Researcher: Which surface does this minibinder cover on its target, a dCMP deaminase family protein?

The target is: MRLSSDEYFIELTKIVAKRSPCLSRQVGCVLVDKNNIVLSTGYNGPPRGQEHCLKCIRKNTNNIHLCRAIHAEQNALLFCPDINKINKAYVTYSPCNTCTKLLLNTSCKEIIYIEDYRENEFIFNQYNLNSIIVRKYDK

The starting binder is: GPSPEEVFEERLERALELLKEGKSSEVTIIFRMKDKDKNVPLQLTLKANDKKELEKIPDQLKEFVEKVRKDYSDELAERVEKIIKKVLSR

This is the structural model for those sequences.
């Protein structure tokens, strides 16, 4: 049976997440244009050229600020050839406030996530007039 | 370009469509509107785990309007409510 666009990109995003070297939580992101063409993918991991983690700072300190990992959304955006063509962002976990702000500053209209990671009730900041839908994927 | 009100209207229509079609059980709209010459951020989350819970969406929207009234102003809440009523009447 043919997968819907959401089903297809969700499965692709899960595969991308499997490339993450993160010890605590593997995250994938897929950026798609309005014609359902993949623009970019990204997964979380340490900055380019750095060694993979041996112990998870996040788990051992309960302080996310000590983690040096670049988020999947951030990596996908960094390597996206044209951020003004983005229509949808698929992410394995709900986006943090920073990643949501970055996507608001692009043409992105919807962020679709699979699993809750942070409370969504307080995704807020000083945003421009552009708005975005953030939604959980349900079959 | 479209006004903040027009953007919210469009996003609310899309959110309701997603919930009614069962594509998502939880949809959040992040947007801004002007209140007393200042742009303020607004966040509306709508939840429906099945078709029966769709009947609760008007109550969730009413709660949002009252939260806007409490946190900002009667004037802003009335503008938001007008848009909500317009979308729900379709």
């Amino acid at each position: 049976m043919r997968l819907s666009s959401d089903e297809y990109f969700i499965e692709l995003t899960k595969i991308v997440a499997k490339r993450s070297p993160c010890l605590s939580r593997q995250v994938g992101c897929v950026l798609v244009d309005k014609n359902n063409i993949v623009l970019s993918t990204g997964y979380n991991g340490p900055p380019r050229g750095q060694e993979h983690c041996l112990k998870c700072i996040r788990k051992n300190t309960n302080n996310i600020h000590l983690c040096r990992a670049i988020h999947a959304e951030q990596n996908a955006l960094l390597f996206c050839p044209d951020i003004n063509k983005i229509n949808k962002a698929y992410v394995t976990y709900s986006p943090c406030n920073t990643c949501t702000k970055l996507l608001l500053n692009t043409s992105c209209k919807e962020i679709i996530y699979i699993e809750d990671y942070r409370e969504n009730e307080f995704i807020f900041n000083q945003y421009n007039l552009n708005s975005i839908i953030v939604r959980k994927y349900d079959k | 370009g479209p006004s903040p009100e027009e953007v919210f209207e469009e996003r609310l229509e899309r959110a309701l469509e997603l919930l009614k079609e069962g594509k998502s059980s939880e949809v959040t709209i992040i947007f801004r509107m002007k209140d007393k010459d200042k742009n303020v951020p607004l966040q509306l989350t709508l939840k429906a785990n099945d078709k029966k819970e769709l009947e609760k969406i008007p109550d969730q929207l009413k709660e949002f309007v009252e939260k806007v009234r409490k946190d900002y102003s009667d004037e802003l809440a009335e503008r938001v409510e007008k848009i909500i009523k317009k979308v729900l009447s379709r």

Modeller: It covers the target's C-terminal strand and neighbouring loops. The binder's first strand pairs with target residues Ile132 to Lys136, with its first helix alongside. All structures and binding effects here are computed, and none is measured.

Researcher: Binder Ile30, in the first strand, packs against target Ile132 and shares a backbone hydrogen bond with it. What's the verdict on I30A?

Modeller: Unfavorable, with weaker predicted binding. No reliable pose emerges. Alanine can still pair through its backbone, so the missing hydrophobic bulk is the likely cause.

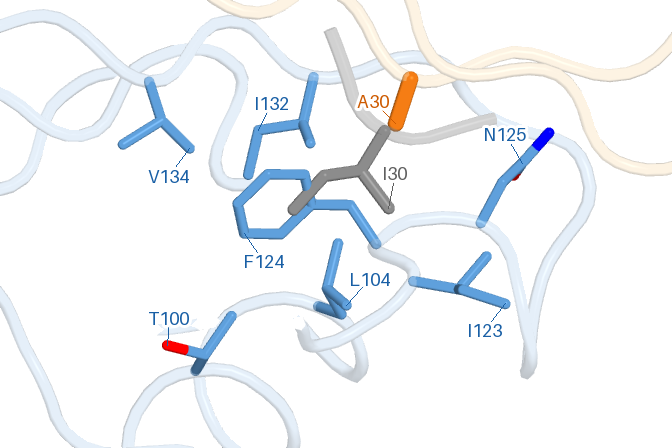
I30A near target Phe124, Ile132 and Val134, with the old side chain gray, the new one orange and target residues blue. Dashes in these pictures mark polar contacts in a single prediction; a bond that most other predictions lack is treated as absent in the text.

Researcher: How does I30K look, with lysine replacing that isoleucine against target Ile132?

Modeller: Very poor; predicted binding deteriorates sharply, again without a dependable pose. Burying a charge against a nonpolar surface is probably costly.

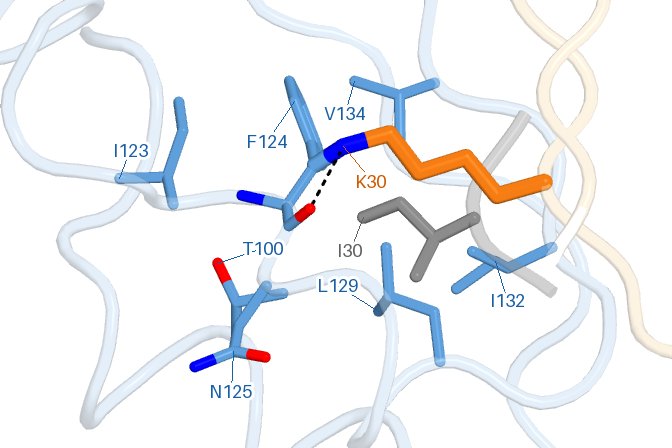
I30K near target Phe124, Leu129 and Ile132.

Researcher: Binder Arg14, in the first helix, forms a salt bridge with target Glu110 and packs on Ile133, close to the target's positive Lys88 and Arg135. Does R14E improve on the working design?

Modeller: No, predicted binding is on a par. Glutamate only grazes target Ile133. Losing the salt bridge may be offset by relief from the positive neighbours.

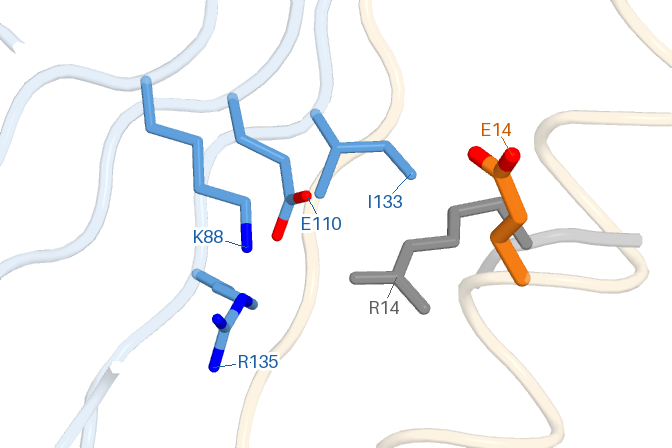
R14E with target Lys88, Glu110, Ile133 and Arg135.

Researcher: Weaker or stronger with R14Y, which also gives up that salt bridge?

Modeller: Stronger, by prediction, so this becomes the working design. Tyrosine hydrogen-bonds to target Glu110 and packs against it, while binder Val27 and Ile29 gain packing on target Ile133. It plausibly satisfies the carboxylate without bringing another positive charge.

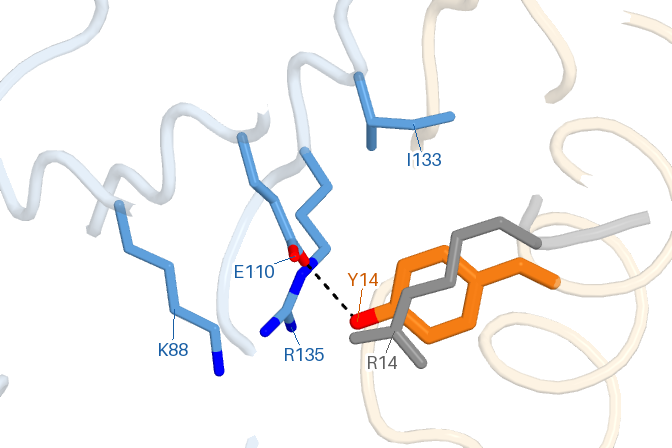
R14Y with target Lys88, Glu110, Ile133 and Arg135.

Researcher: If the working design acquires Y14F, removing the hydroxyl that bonds to target Glu110, which way does binding move?

Modeller: Steeply downward, most likely, and the modelled pose becomes uncertain. Since only the hydroxyl differs, the ring apparently needs a polar tip beside that carboxylate.

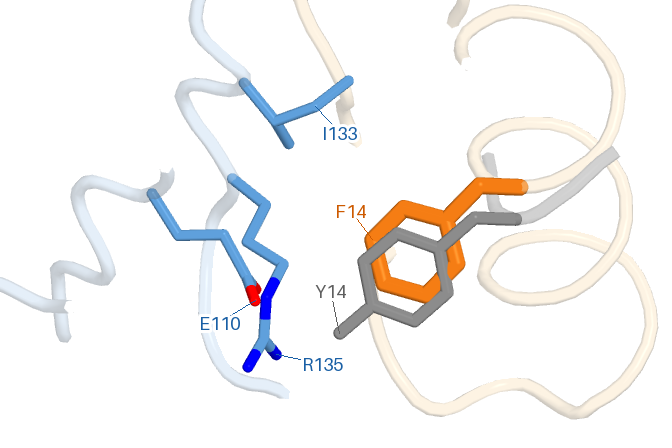
Y14F with target Glu110, Ile133 and Arg135.

Researcher: Binder Ile29, in the first strand, now rests on target Ile133. Is my colleague right that the I29T mutant binds more poorly?

Modeller: Yes, far more poorly in the prediction, with no settled pose. Threonine keeps the branching that suits a strand, but is probably too small and polar for this contact.

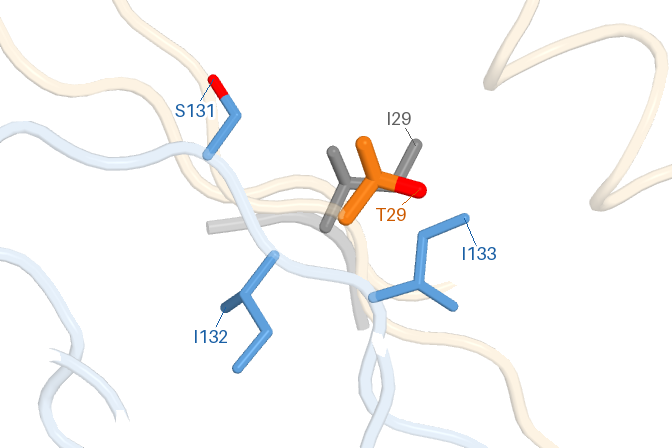
I29T beside target Ser131, Ile132 and Ile133.

Researcher: Binder Ser25, in the loop before that strand, hydrogen-bonds to target Asp138 through both backbone and side chain. What's the verdict on S25D?

Modeller: Strongly unfavorable, with much weaker predicted binding. Those bonds disappear, and the new carboxylate sits near target Asp138. A hydrogen-bond donor has seemingly given way to repulsion.

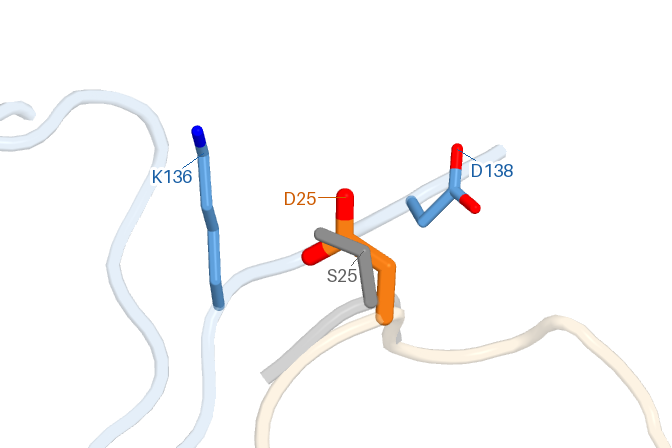
S25D beside target Lys136 and Asp138.

Researcher: Binder Pro41, in the second strand, only brushes target Phe124 and Asn125. How does P41G look?

Modeller: Promising; predicted binding improves, and the mutation is kept. Glycine makes only faint contact with target Phe122, Ile123 and Asn125, but binder Ile30 gains packing on target Ile123. Removing the rigid ring may let the strands settle closer to this loop.

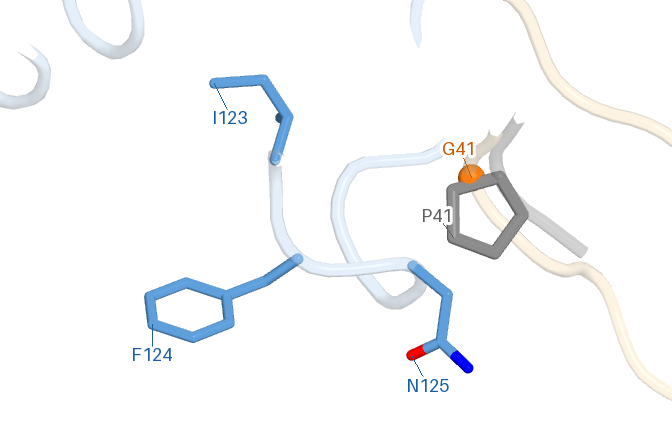
P41G near target Ile123, Phe124 and Asn125.

Researcher: Binder Tyr14 now packs on target Ile133 as well as bonding to Glu110. Does Y14E improve on the working design?

Modeller: No, predicted binding declines greatly. Glutamate loses target Glu110 and hardly reaches Ile133. Binder Val27 and Ile29 also leave target Ile133, and Ile30 shifts from target Ile123 to Phe124. New contacts from binder Arg32 and Gln43 do not compensate. Glutamate can match arginine here, but apparently cannot supply what tyrosine adds.

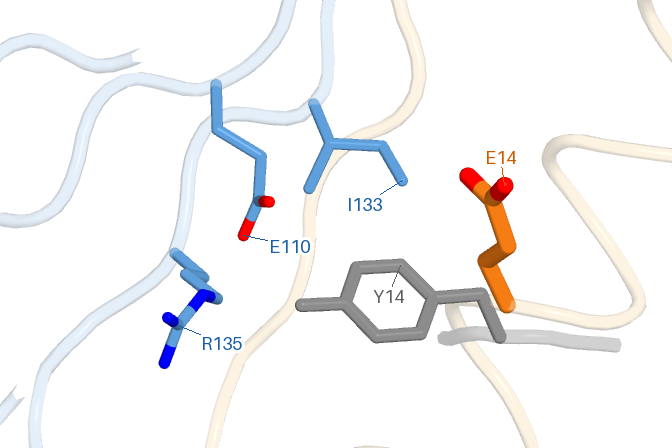
Y14E with target Glu110, Ile133 and Arg135.

Researcher: Binder Arg32, late in the first strand, lies against target Asn128. Weaker or stronger with R32P?

Modeller: Stronger in the prediction, and it joins the working design. Proline packs on target Asn128, Leu129 and Ser131. Binder Ile30 trades target Ile123 for Phe124, and binder Asn39 meets target Tyr127. The compact ring probably fits this loop better than a long, flexible chain.

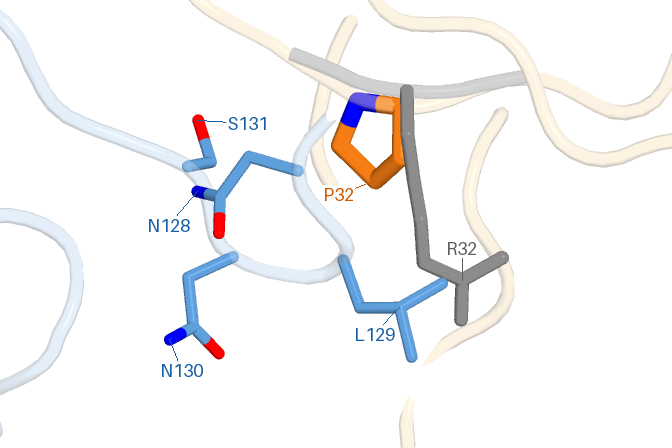
R32P beside target Asn128, Leu129, Asn130 and Ser131.

Researcher: Binder Leu18, in the first helix, packs against target Arg135. Which way would L18Y move binding?

Modeller: Downward, most likely. The new tyrosine retains target Arg135 and bonds to and packs on Glu110, but binder Tyr14 loses its hold there, and Val27 loses target Ile133. The tyrosines seem to compete for the same partner.

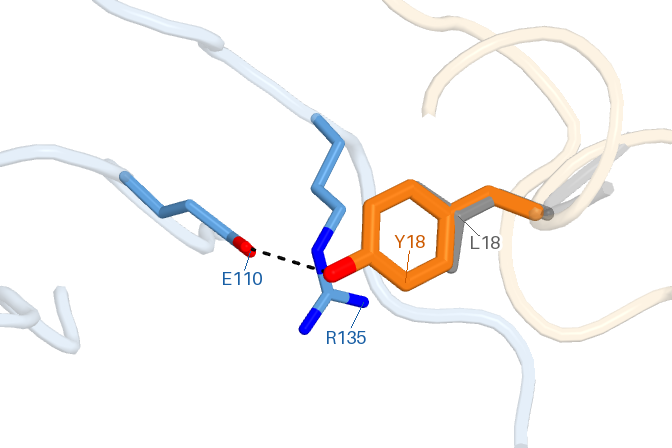
L18Y with target Glu110 and Arg135.

Researcher: Binder Arg11, earlier in that helix, rests on target Ile133. Does R11K weaken binding, as my colleague thinks?

Modeller: No, predicted binding is comparable, so arginine stays. Lysine packs on target Ser131 and Ile133, while binder Ile30 loses a backbone hydrogen bond to target Ser131. Either long side chain can evidently provide the packing.

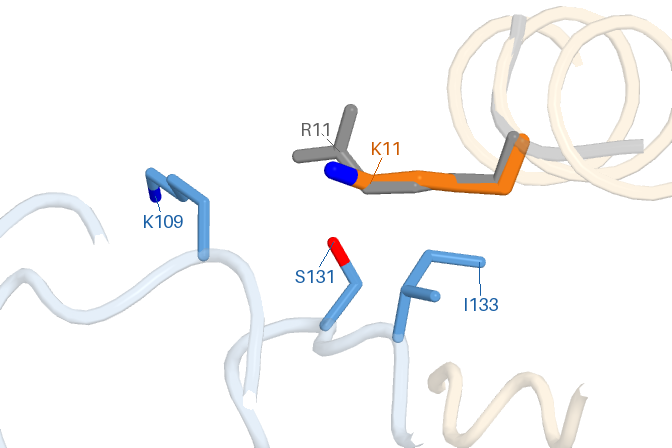
R11K near target Lys109, Ser131 and Ile133.

Researcher: Binder Ile30 now packs on target Phe124 and Ile132, with backbone bonds to Ser131 and Ile132. What's the verdict on I30L?

Modeller: Indifferent, with no real predicted change, and it isn't adopted. Leucine preserves those contacts, and binder Pro32 adds target Asn130. Hydrophobic bulk appears to matter more than exact branching here.

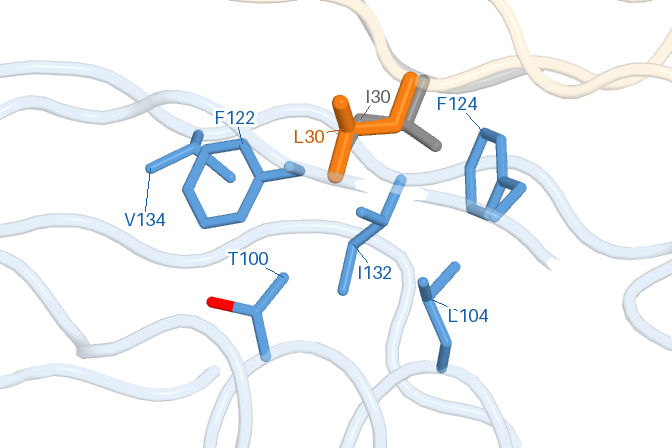
I30L among target Phe122, Phe124, Ile132 and Val134.

Researcher: Binder Glu75, in the third helix, has no lasting contact with the target. How does E75D look?

Modeller: Unremarkable, with predicted binding unchanged, so glutamate stays. Aspartate is likewise away from the interface. Binder Asn39 loses its packing on target Tyr127, for no evident reason.

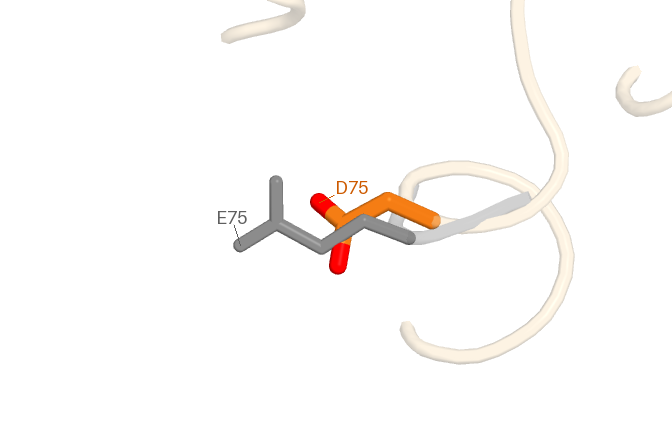
E75D, with no target residue close enough to draw.

Researcher: Binder Lys23, in the loop after the first helix, makes a backbone-to-backbone bond with target Asp138. Does K23E improve binding?

Modeller: No, predicted binding is level, and lysine stays. Glutamate comes near the target's negative Asp6, and binder Asn39 slips off target Tyr127. The backbone bond survives, which may explain why reversing the charge is tolerated.

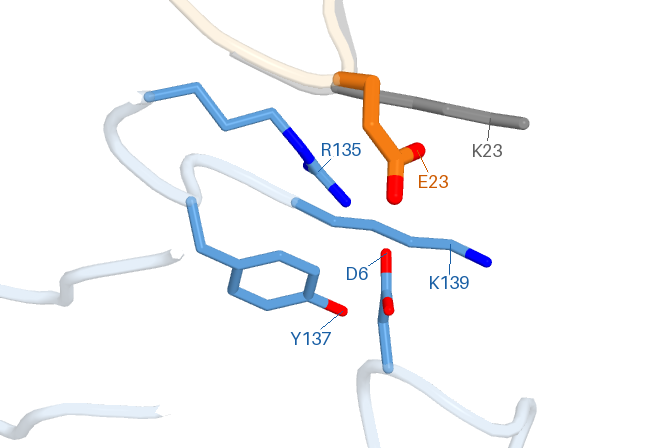
K23E near target Asp6, Arg135, Tyr137 and Lys139.

Researcher: Weaker or stronger with L18I, where the binder's leucine packs on target Arg135?

Modeller: Weaker, by prediction. Isoleucine still packs on target Arg135, so the contacts don't explain the loss. Branching next to the backbone may suit the helix less well.

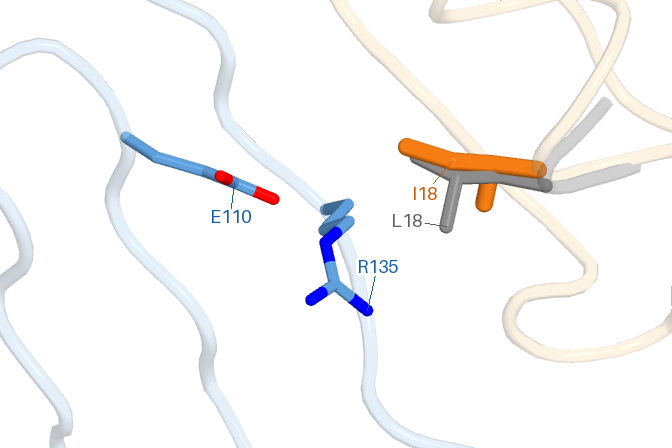
L18I with target Glu110 and Arg135.

Researcher: Binder Gln43, in the second strand, hydrogen-bonds to the backbone of target Phe124. Where would Q43H take binding?

Modeller: Probably nowhere; the prediction stays flat, and glutamine remains. Histidine gives up that bond and packs on target Phe122, perhaps an even exchange.

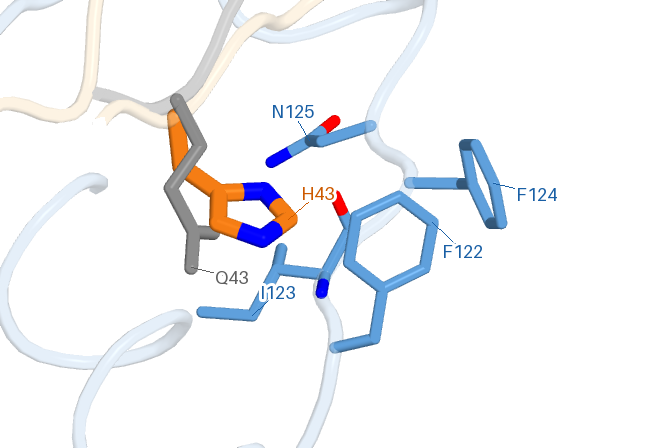
Q43H beside target Phe122, Ile123, Phe124 and Asn125.

Researcher: My colleague expects weaker binding from I30R, which replaces the binder isoleucine lying on target Phe124 and Ile132. Is that so?

Modeller: Yes, predicted binding is far weaker, and no convincing pose is found. As with lysine, a charged tip seems incompatible with this hydrophobic patch.

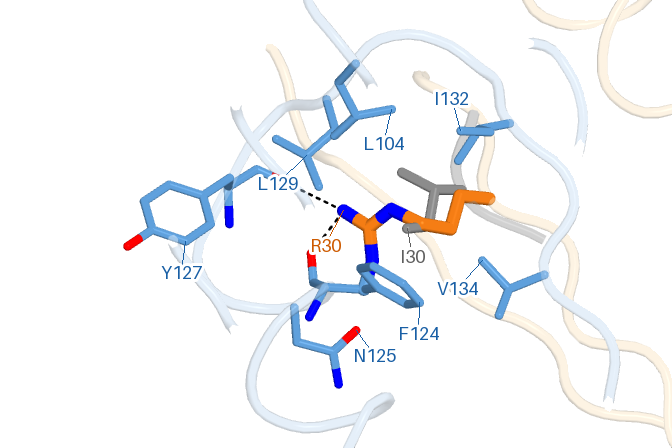
I30R among target Leu104, Phe124, Leu129 and Ile132.

Researcher: Which design is best overall, and what does this target want from a binder?

Modeller: The best carries R14Y, P41G and R32P, with a confidently modelled interface and much stronger predicted binding than the start.

Its sequence is: GPSPEEVFEERLEYALELLKEGKSSEVTIIFPMKDKDKNVGLQLTLKANDKKELEKIPDQLKEFVEKVRKDYSDELAERVEKIIKKVLSR

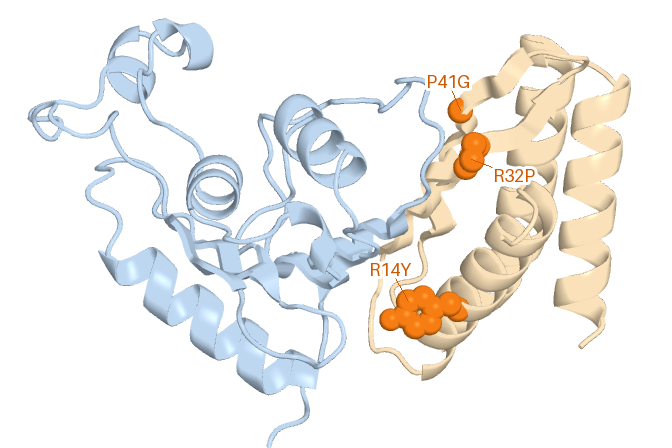
The final complex, with the target pale blue, the binder pale orange and side chains that differ from the start as orange spheres.

The predictions favor a binder strand paired with the target's C-terminal strand and supported by hydrophobic side chains: isoleucine at binder position 29 against target Ile133, and isoleucine or leucine at 30 against target Phe124 and Ile132. From the helix, they favor Tyr14 offering its hydroxyl to target Glu110, and Leu18 resting on target Arg135. Binder Ser25 bonds to target Asp138 at one end, while binder Pro32 and Gly41 suit the target loop at the other. Binder positions 11, 23, 43 and 75 tolerate the substitutions tried.

They argue against alanine or a positive charge at binder position 30, threonine at 29, aspartate at 25, phenylalanine or glutamate replacing Tyr14, and either isoleucine or a competing tyrosine at 18.